Engineer: A helix-borne tyrosine of streptothricin hydrolase lies under the CDR3 loop of our nanobody. Here are the two chains.

Target: MTETAIEIAPDSALIVIDVQKGFDDASFWGPRNNPAAEENIAALMDAWRESGRPVVLVQHASLRTGSVLAPDRPGYALKDFVEERRHDAPLITKTVNSAFYGTPDLAAWLTARGIGQLVVVGIQTNMCVETTARMAGNLGYDVLVPLDATHTFDLAGPAGLSLTADELATATAVNLQGGGFARVVTTAGLLSAAGTAVGA

Starting nanobody: QVQLQESGGGLVQAGGSLRLSCAASGSIPSNAVMGWYRQAPGKEREFVAAISFIGIPQYADSVKGRFTISRDNAKNTVYLQMNSLKPEDTAVYYCAVIDLGGNAKYYWGQGTQVTVSS

Predicted complex (target, then binder):
């Protein structure tokens, strides 16, 4: 990714998608990409807090029997590093991929605070992250996606096709930015910009 | 706290229809998911259908196209229209209210028997 100058609004919201313990279950999900995702998410959460910017947490409930993300399973819980960094962040719960279809109403929460810029991170790159970022773009937000603060898993498709997690992340980058829904950025670029934008 | 009253169960021939209702009362979470689970003899309780507060439904694969879930938020009531019933749909059907906040909580009804005869 080419790092360019990034302008981060003083009220830019960090949307932390579905960083839940169940995504560590390799027997359920298979191989994952990007082992640095959690470190990058933590760094962004810390930077947002230090600069006085809002953070929103999102938690996915799978209602399918046997899912590692079912609300009655230990995998439903947010990962510890996210819980430790929650503070006063609101929690959106959802049963579908878009956080905009969760509760409480994310769009209403953002509108009440005049927020127009979102940074979307979390799990899975090509699923809840991509769906939420794309919908945010459709809704007119200025959307930034540091893909190195996301991860996903290999995925089987139709007619014997399959893609690796890295191939899926590449497709997400192309779809989001090439389609005009979001700008694909890096965690390092955001951390640098957040440090310079923190000014009284 | 949350009280759930199910109705509409009974005996029906294969291919028939039933409509289940569940009214919730008490301290109902404002953003609760409402749904239906079922348990056949000797089997684990399994998901059938659920509907979010904003009206987004989800279905188990075995019932898609045959069952329709809906809710009336003003009455805190969830409905399950079950069409094209099969003998394998025979089970006790349990209404559920699910508070999804951080530590999820399930509230269960007492169950209503649905029996589908061939």
């Amino acid at each position: 990714m080419t790092e360019t100058a990034i302008e981060i609004a003083p009220d830019s919201a960090l949307i932390v998608i579905d960083v839940q313990k169940g995504f560590d279950d390799a027997s359920f999900w298979g191989p994952r990409n990007n082992p640095a995702a959690e470190e990058n998410i933590a760094a962004l959460m810390d930077a947002w807090r230090e600069s006085g910017r809002p953070v929103v947490l999102v938690q996915h409930a799978s209602l399918r029997t046997g899912s590692v993300l079912a609300p009655d399973r230990p995998g439903y819980a947010l990962k510890d590093f996210v819980e430790e960094r929650r503070h006063d962040a609101p929690l959106i719960t959802k049963t579908v991929n878009s956080a905009f279809y969760g509760t409480p109403d994310l769009a209403a929460w953002l509108t009440a605070r005049g927020i127009g810029q979102l940074v979307v991170v979390g799990i899975q790159t090509n699923m809840c992250v991509e769906t939420t970022a794309r919908m945010a773009g459709n809704l007119g937000y200025d959307v930034l996606v540091p893909l190195d603060a996301t991860h996903t898993f290999d995925l089987a498709g139709p007619a014997g096709l399959s893609l690796t997690a890295d191939e899926l992340a590449t497709a997400t980058a192309v779809n989001l930015q090439g389609g005009g829904f979001a700008r694909v950025v890096t965690t390092a670029g955001l951390l640098s910009a957040a440090g310079t934008a923190v000014g009284a | 706290q949350v009280q759930l009253q199910e109705s509409g169960g009974g005996l029906v021939q294969a291919g028939g229809s039933l409509r289940l209702s569940c009214a919730a009362s008490g301290s109902i979470p404002s953003n609760a998911v409402m749904g239906w689970y079922r348990q056949a003899p000797g089997k684990e309780r399994e998901f059938v259908a659920a509907i979010s507060f904003i009206g987004i439904p989800q279905y188990a694969d075995s019932v898609k196209g045959r069952f329709t879930i809906s809710r009336d938020n003003a009455k805190n009531t969830v409905y399950l229209q079950m069409n094209s019933l099969k003998p394998e749909d025979t089970a006790v059907y349990y209404c559920a209210v699910i508070d999804l906040g951080g530590n999820a909580k399930y509230y269960w009804g007492q169950g209503t028997q649905v029996t589908v005869s061939s």

How do we judge an edit?

Analyst: Against the parent sequence, meaning the best design so far. Structures and effects all come from comparing predicted interfaces, and nothing is measured. Numbering runs sequentially along each chain, not by an antibody scheme, and every edit is in the binder.

Engineer: Take p.Asn31Thr + p.Phe53Asp + p.Ile98Tyr + p.Tyr106Met. On the target, Asn31 touches Thr103, Phe53 has no steady partner, Ile98 grazes Leu63, and Tyr106 lies against Pro71 and Asp72. What happens?

Analyst: The design is computed to be neutral, so the parent stays. Tyr98 reaches the target's Ala61, Leu63, Pro71 and Thr95, but Met106 makes no lasting contact and the binder's Gln58 lets go of Thr95. Gains and losses may cancel.

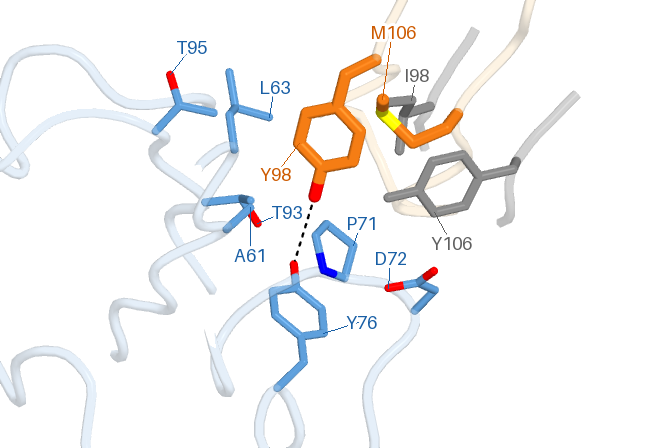
Edits p.Ile98Tyr + p.Tyr106Met near target Leu63, Pro71 and Asp72, with old side chains gray, new ones orange and target residues blue. These views use one predicted model apiece and draw its polar contacts as dashes; some don't hold up in repeat predictions, and the text doesn't count them.

Engineer: What about p.Ser52Glu + p.Ile98Met + p.Leu100Tyr + p.Gly102Asp? Leu100 nestles against target Ala61, Pro71 and Thr93, its backbone hydrogen-bonded to Tyr76. The others only brush the target: Ser52 at Thr95, Ile98 at Leu63, and Gly102 at Gln59, Tyr76 and Leu91.

Analyst: That is computed to be strongly unfavorable, with no reliable placement of the binder. Tyrosine may fit leucine's niche poorly, but any of the edits could contribute.

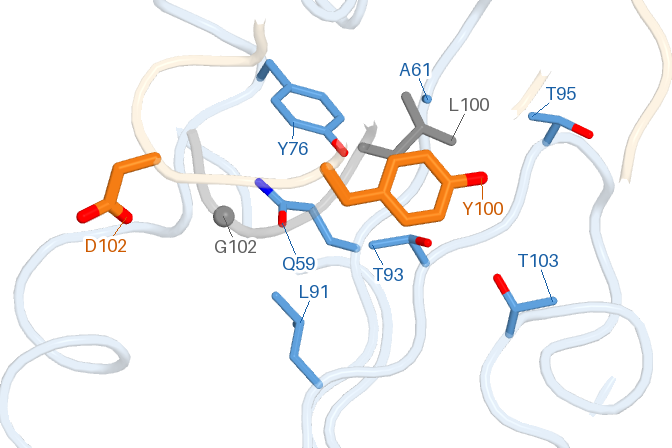
Edits p.Leu100Tyr + p.Gly102Asp overlaid on the parent's pose, near target Gln59, Ala61 and Tyr76.

Engineer: And p.Ser52Leu + p.Leu100Met + p.Tyr106Gln? These replace the light touch on target Thr95, the leucine in its niche, and the ring against target Pro71 and Asp72.

Analyst: The combination is computed to be highly unfavorable, and the docking becomes uncertain. Methionine is hydrophobic but lacks leucine's branched shape, which might matter, though the other edits cloud that reading.

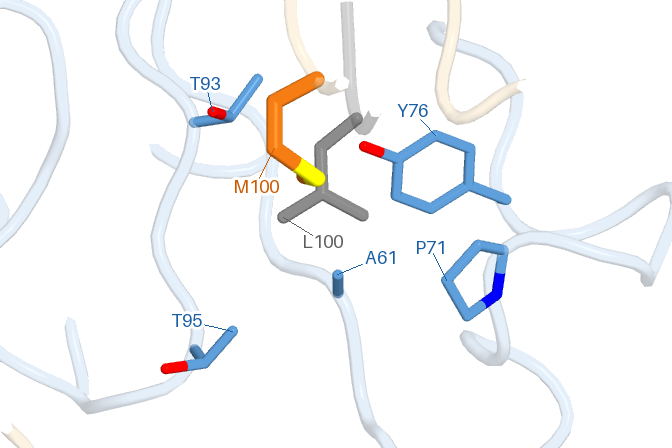
Edit p.Leu100Met overlaid on the parent's pose, near target Ala61, Pro71 and Thr93.

Engineer: Consider p.Ile98Leu + p.Gly102Lys + p.Ala104Asp. Ile98 and Gly102 make only glancing contacts, while Ala104 rests on target Pro71 and Tyr76.

Analyst: It is computed to be unfavorable. Leu98 picks up target Pro71, but neither new charged residue finds a steady partner, and the binder's Leu100 loses its backbone bond to Tyr76. A carboxylate probably suits those two target rings less well than alanine's methyl does.

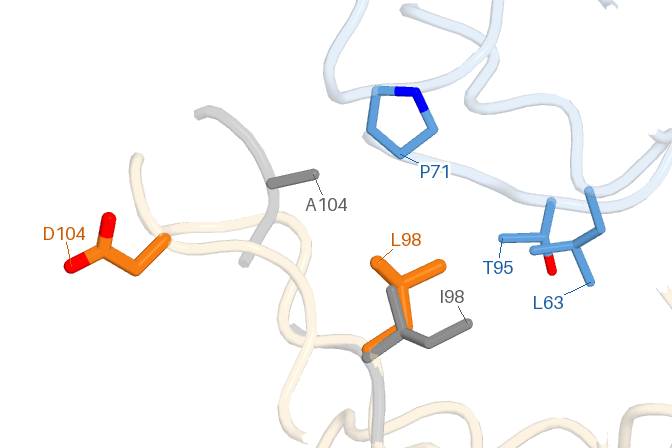
Edits p.Ala104Asp + p.Ile98Leu near target Leu63, Pro71 and Thr95, with the parent overlaid on the new pose.

Engineer: How does p.Ile56Val + p.Leu100Phe + p.Tyr106Arg fare? Ile56 sits against target Val96 and Tyr101, and the other two flank target Pro71.

Analyst: It is computed to be strongly unfavorable, and no trustworthy complex emerges. Several packing residues change together, so the cause could be a shorter side chain at 56, a ring at 100 or a charge at 106.

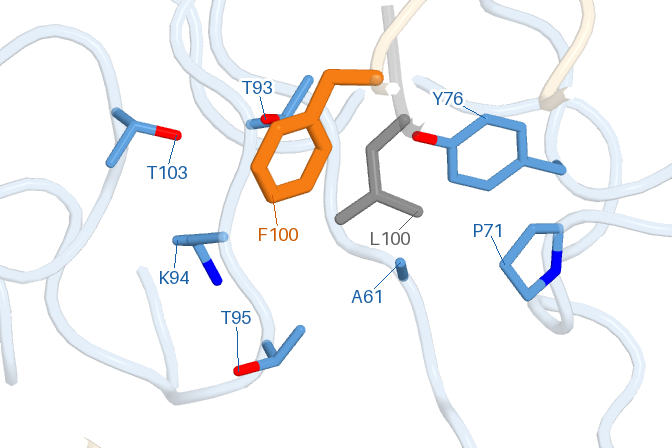
Edit p.Leu100Phe overlaid on the parent's pose, near target Ala61, Pro71 and Tyr76.

Engineer: Suppose we take p.Ile98Thr + p.Gly101Lys. Ile98 skims target Leu63, and Gly101 skims target Thr93.

Analyst: The pair is computed to be very unfavorable, leaving the binder without a dependable position. Such faint contacts don't explain it. Glycine may allow a backbone turn that CDR3 needs, or isoleucine may support the loop.

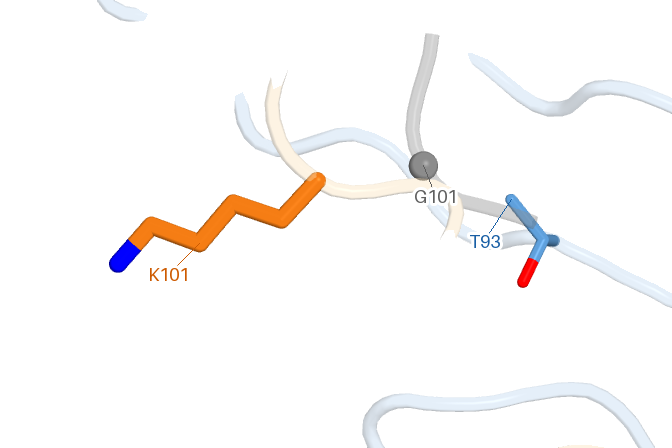
Edit p.Gly101Lys overlaid on the parent's pose, beside target Thr93.

Engineer: What of p.Asn31Tyr + p.Leu100Ser? Asn31 meets target Thr103, and Leu100 fills the space by target Ala61, Pro71 and Thr93.

Analyst: This design is computed to be strongly unfavorable, with no convincing docked arrangement. A small, polar serine would probably leave the niche underfilled, although the bulk added at 31 may also count.

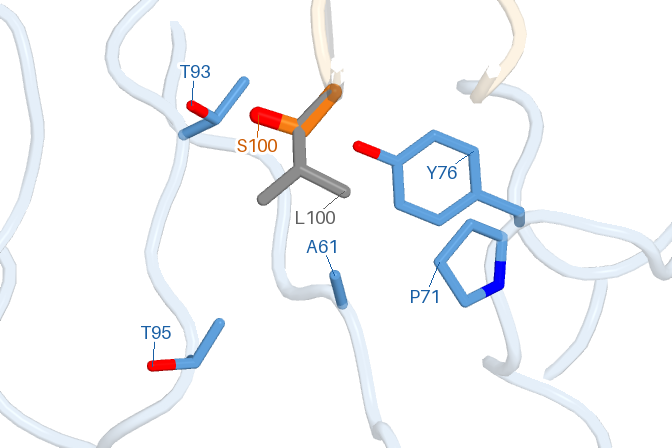
Edit p.Leu100Ser overlaid on the parent's pose, near target Ala61, Pro71 and Thr93.

Engineer: And p.Leu100Arg + p.Tyr106Phe, where both old side chains touch target Pro71?

Analyst: Together they are computed to be highly unfavorable, and the binder's placement is unresolved. I suspect the arginine, since burying a charge in a largely nonpolar niche is costly. Every design replacing Leu100 so far has fared this way, though always with other edits.

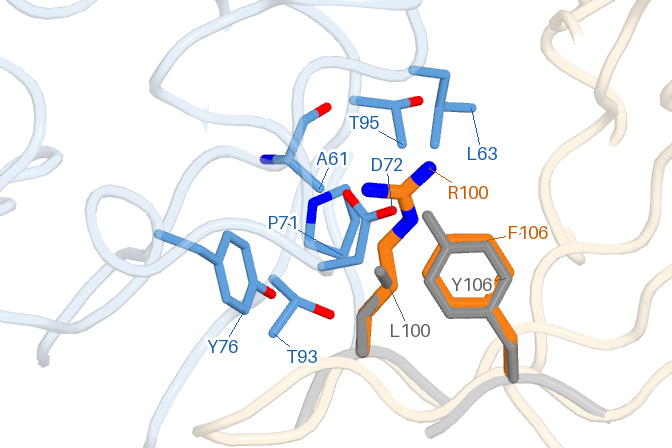
Edits p.Leu100Arg + p.Tyr106Phe overlaid on the parent's pose, near target Ala61, Pro71 and Asp72.

Engineer: Take p.Asn31Asp + p.Pro57Ala + p.Gly102Pro + p.Asn103Asp. Asn31 touches target Thr103, Gly102 brushes target Gln59, Tyr76 and Leu91, and the other two have no steady contact.

Analyst: The result is computed to be neutral, so we still keep the starting sequence. Asp31 holds the same contact, Pro102 settles against target Leu91, and the backbone bond to target Tyr76 passes from Leu100 to Gly101. Position 102 apparently need not be glycine.

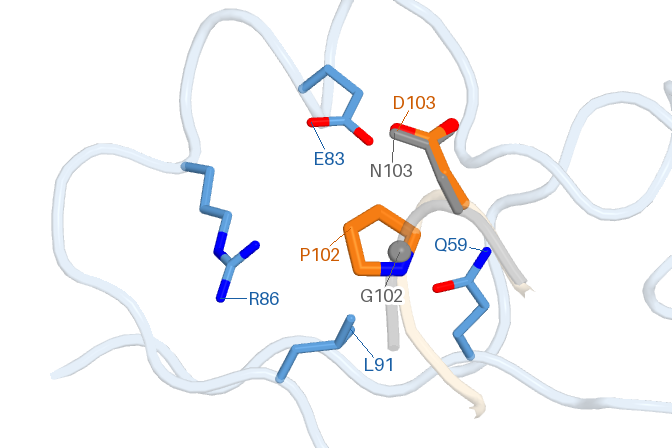
Edits p.Gly102Pro + p.Asn103Asp near target Gln59, Arg86 and Leu91.

Engineer: What does p.Pro29Arg + p.Tyr106Phe do? Pro29 has no regular partner, and Tyr106 lies on target Pro71 and Asp72.

Analyst: It is computed to be favorable and becomes the parent sequence. Phe106 keeps both contacts, so the hydroxyl seems dispensable, while Arg29 makes no steady contact. The binder's Gly102 gains a backbone hydrogen bond to target Gln59, and Gly101 takes over the Tyr76 bond from Leu100. CDR3 may be better seated, but neither edit can be credited alone.

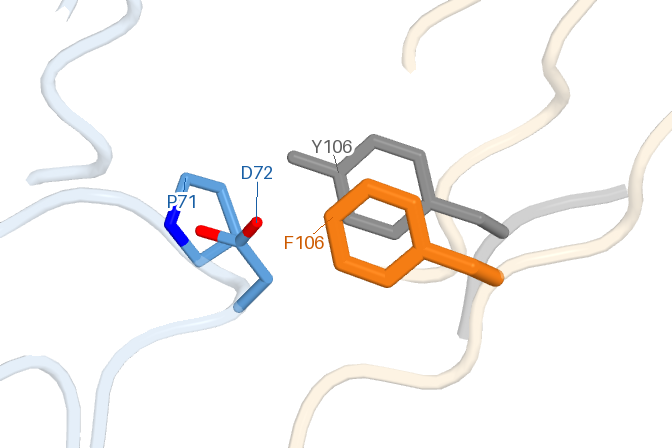
Edit p.Tyr106Phe beside target Pro71 and Asp72.

Engineer: From that parent, what about p.Asn31Thr + p.Gln58Arg + p.Ile98Thr? Asn31 now grazes target Thr93 and Thr103, and Ile98 leans on target Pro71. Gln58 touches target Leu63 and Thr95 and hydrogen-bonds to the latter's backbone.

Analyst: The set is computed to be strongly unfavorable, with no credible binding mode. Arginine may be too long to reproduce glutamine's bond. Threonine at 98 also appeared in an earlier design that lost its placement, so it is equally suspect.

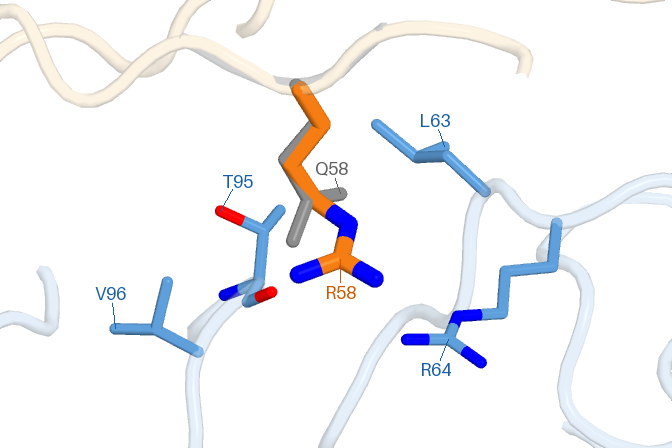
Edit p.Gln58Arg overlaid on the parent's pose, near target Leu63, Arg64 and Thr95.

Engineer: And p.Ser30Val + p.Ser52Pro + p.Ala104Ile? The serines lightly touch target Thr103 and Thr95, respectively, and Ala104 rests on target Pro71 and Tyr76.

Analyst: This one is computed to be very unfavorable. Ile104 keeps those contacts and adds target Thr93, but the binder shifts, its Ile54 leaving target Tyr101 and its Gln58 no longer packing against Thr95. Val30 and Pro52 hold nothing steadily. Extra bulk at 104 or a proline in CDR2 could be displacing it.

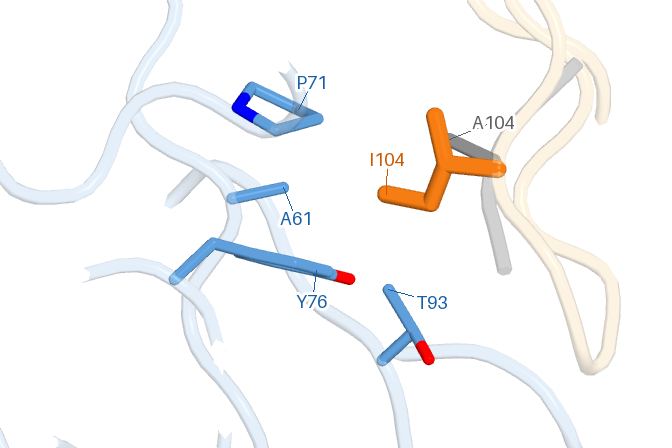
Edit p.Ala104Ile near target Pro71, Tyr76 and Thr93, with the parent overlaid on the new pose.

Engineer: Consider p.Asn31Asp + p.Pro57Ala + p.Asp99Glu + p.Asn103Thr. Only Asn31 reaches the target, faintly, at Thr93 and Thr103.

Analyst: These edits are computed to be favorable, and all carry into the new parent. Asp31 packs against target Thr103, the binder's Gln58 adds a hydrogen bond to target Thr95, and the Tyr76 bond returns to Leu100. The other edited residues still lack steady contacts, so the benefit may come indirectly through loop shape.

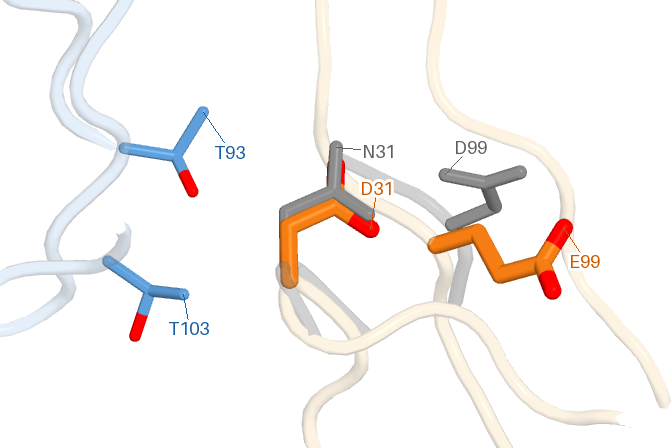
Edits p.Asn31Asp + p.Asp99Glu near target Thr93 and Thr103.

Engineer: How about p.Ser52Thr + p.Phe53Ser + p.Gly102Tyr? In this parent, Ser52 and Phe53 have no stable contact, and Gly102 offers only its backbone bond to target Gln59.

Analyst: The design is computed to be favorable and takes over as parent. Tyr102 keeps that bond and lays its ring against target Leu78, Arg86 and Leu91, while Thr52 and Ser53 only graze the target. The Tyr76 bond moves back to Gly101, and the binder's Ile98 and Ala104 lose contact with target Pro71 and Tyr76, respectively. Covering the leucines plausibly outweighs those losses, though the tyrosine is not tested alone.

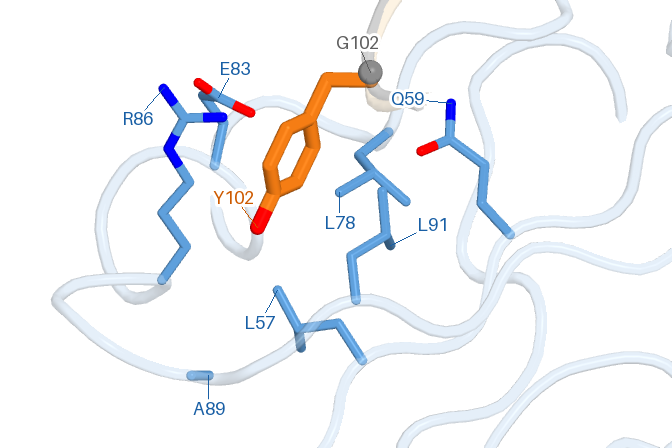
Edit p.Gly102Tyr among target Gln59, Leu78, Arg86 and Leu91.

Engineer: And p.Val33Thr + p.Ile56Leu + p.Tyr102Arg? Val33 skims target Thr95, Ile56 sits on target Val96 and Tyr101, and Tyr102 has the contacts you just described.

Analyst: That is computed to be unfavorable, so the parent stands. Leu56 keeps its partners, and Thr33 loses the faint touch. Arg102 retains the Gln59 bond and forms a salt bridge with target Glu83, but it gives up both leucines and comes close to the target's positive Arg86. The salt bridge probably cannot repay the lost packing and the repulsion.

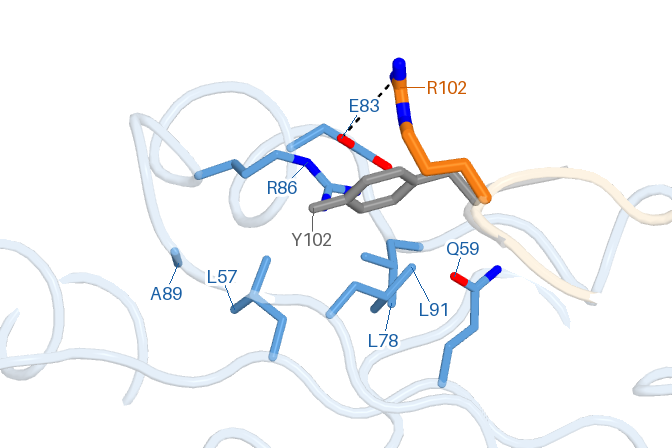
Edit p.Tyr102Arg among target Leu78, Glu83, Arg86 and Leu91.

Engineer: Which design comes out best overall?

Analyst: The one carrying p.Pro29Arg + p.Asn31Asp + p.Ser52Thr + p.Phe53Ser + p.Pro57Ala + p.Asp99Glu + p.Gly102Tyr + p.Asn103Thr + p.Tyr106Phe. It is computed to be far more favorable than the start, with a confidently predicted interface.

Final nanobody: QVQLQESGGGLVQAGGSLRLSCAASGSIRSDAVMGWYRQAPGKEREFVAAITSIGIAQYADSVKGRFTISRDNAKNTVYLQMNSLKPEDTAVYYCAVIELGYTAKFYWGQGTQVTVSS

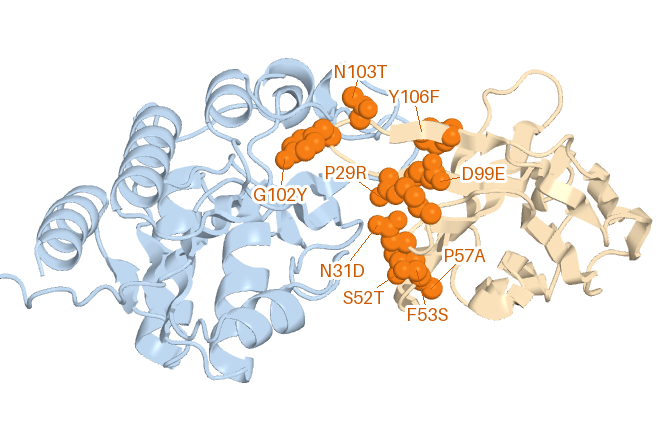
The whole final complex, with the target pale blue, the binder pale orange and side chains that differ from the start as orange spheres.

Engineer: So what does this target want from a binder?

Analyst: In CDR3, the predictions favor leucine at 100 against target Ala61, Pro71 and Thr93, then glycine at 101, with one of their backbones bonded to target Tyr76. They favor tyrosine at 102 over the target's Leu78, Arg86 and Leu91, a small alanine at 104 on Pro71, and phenylalanine at 106 against Pro71 and Asp72.

Elsewhere, the best model keeps the binder's Phe47 on target Leu63, with a backbone bond to Thr65. Hydrophobic Ile54 and Ile56 cover the target's Tyr101 and Val96 patch, and Gln58 hydrogen-bonds to target Thr95. Binder position 52 does best as a small serine or threonine.

Since the edits come in groups, the cautions are inferences. The predictions disfavor replacing the binder's Leu100, Gly101 or Gln58, putting threonine at 98 or a charge at 102, and adding bulk or charge at 104.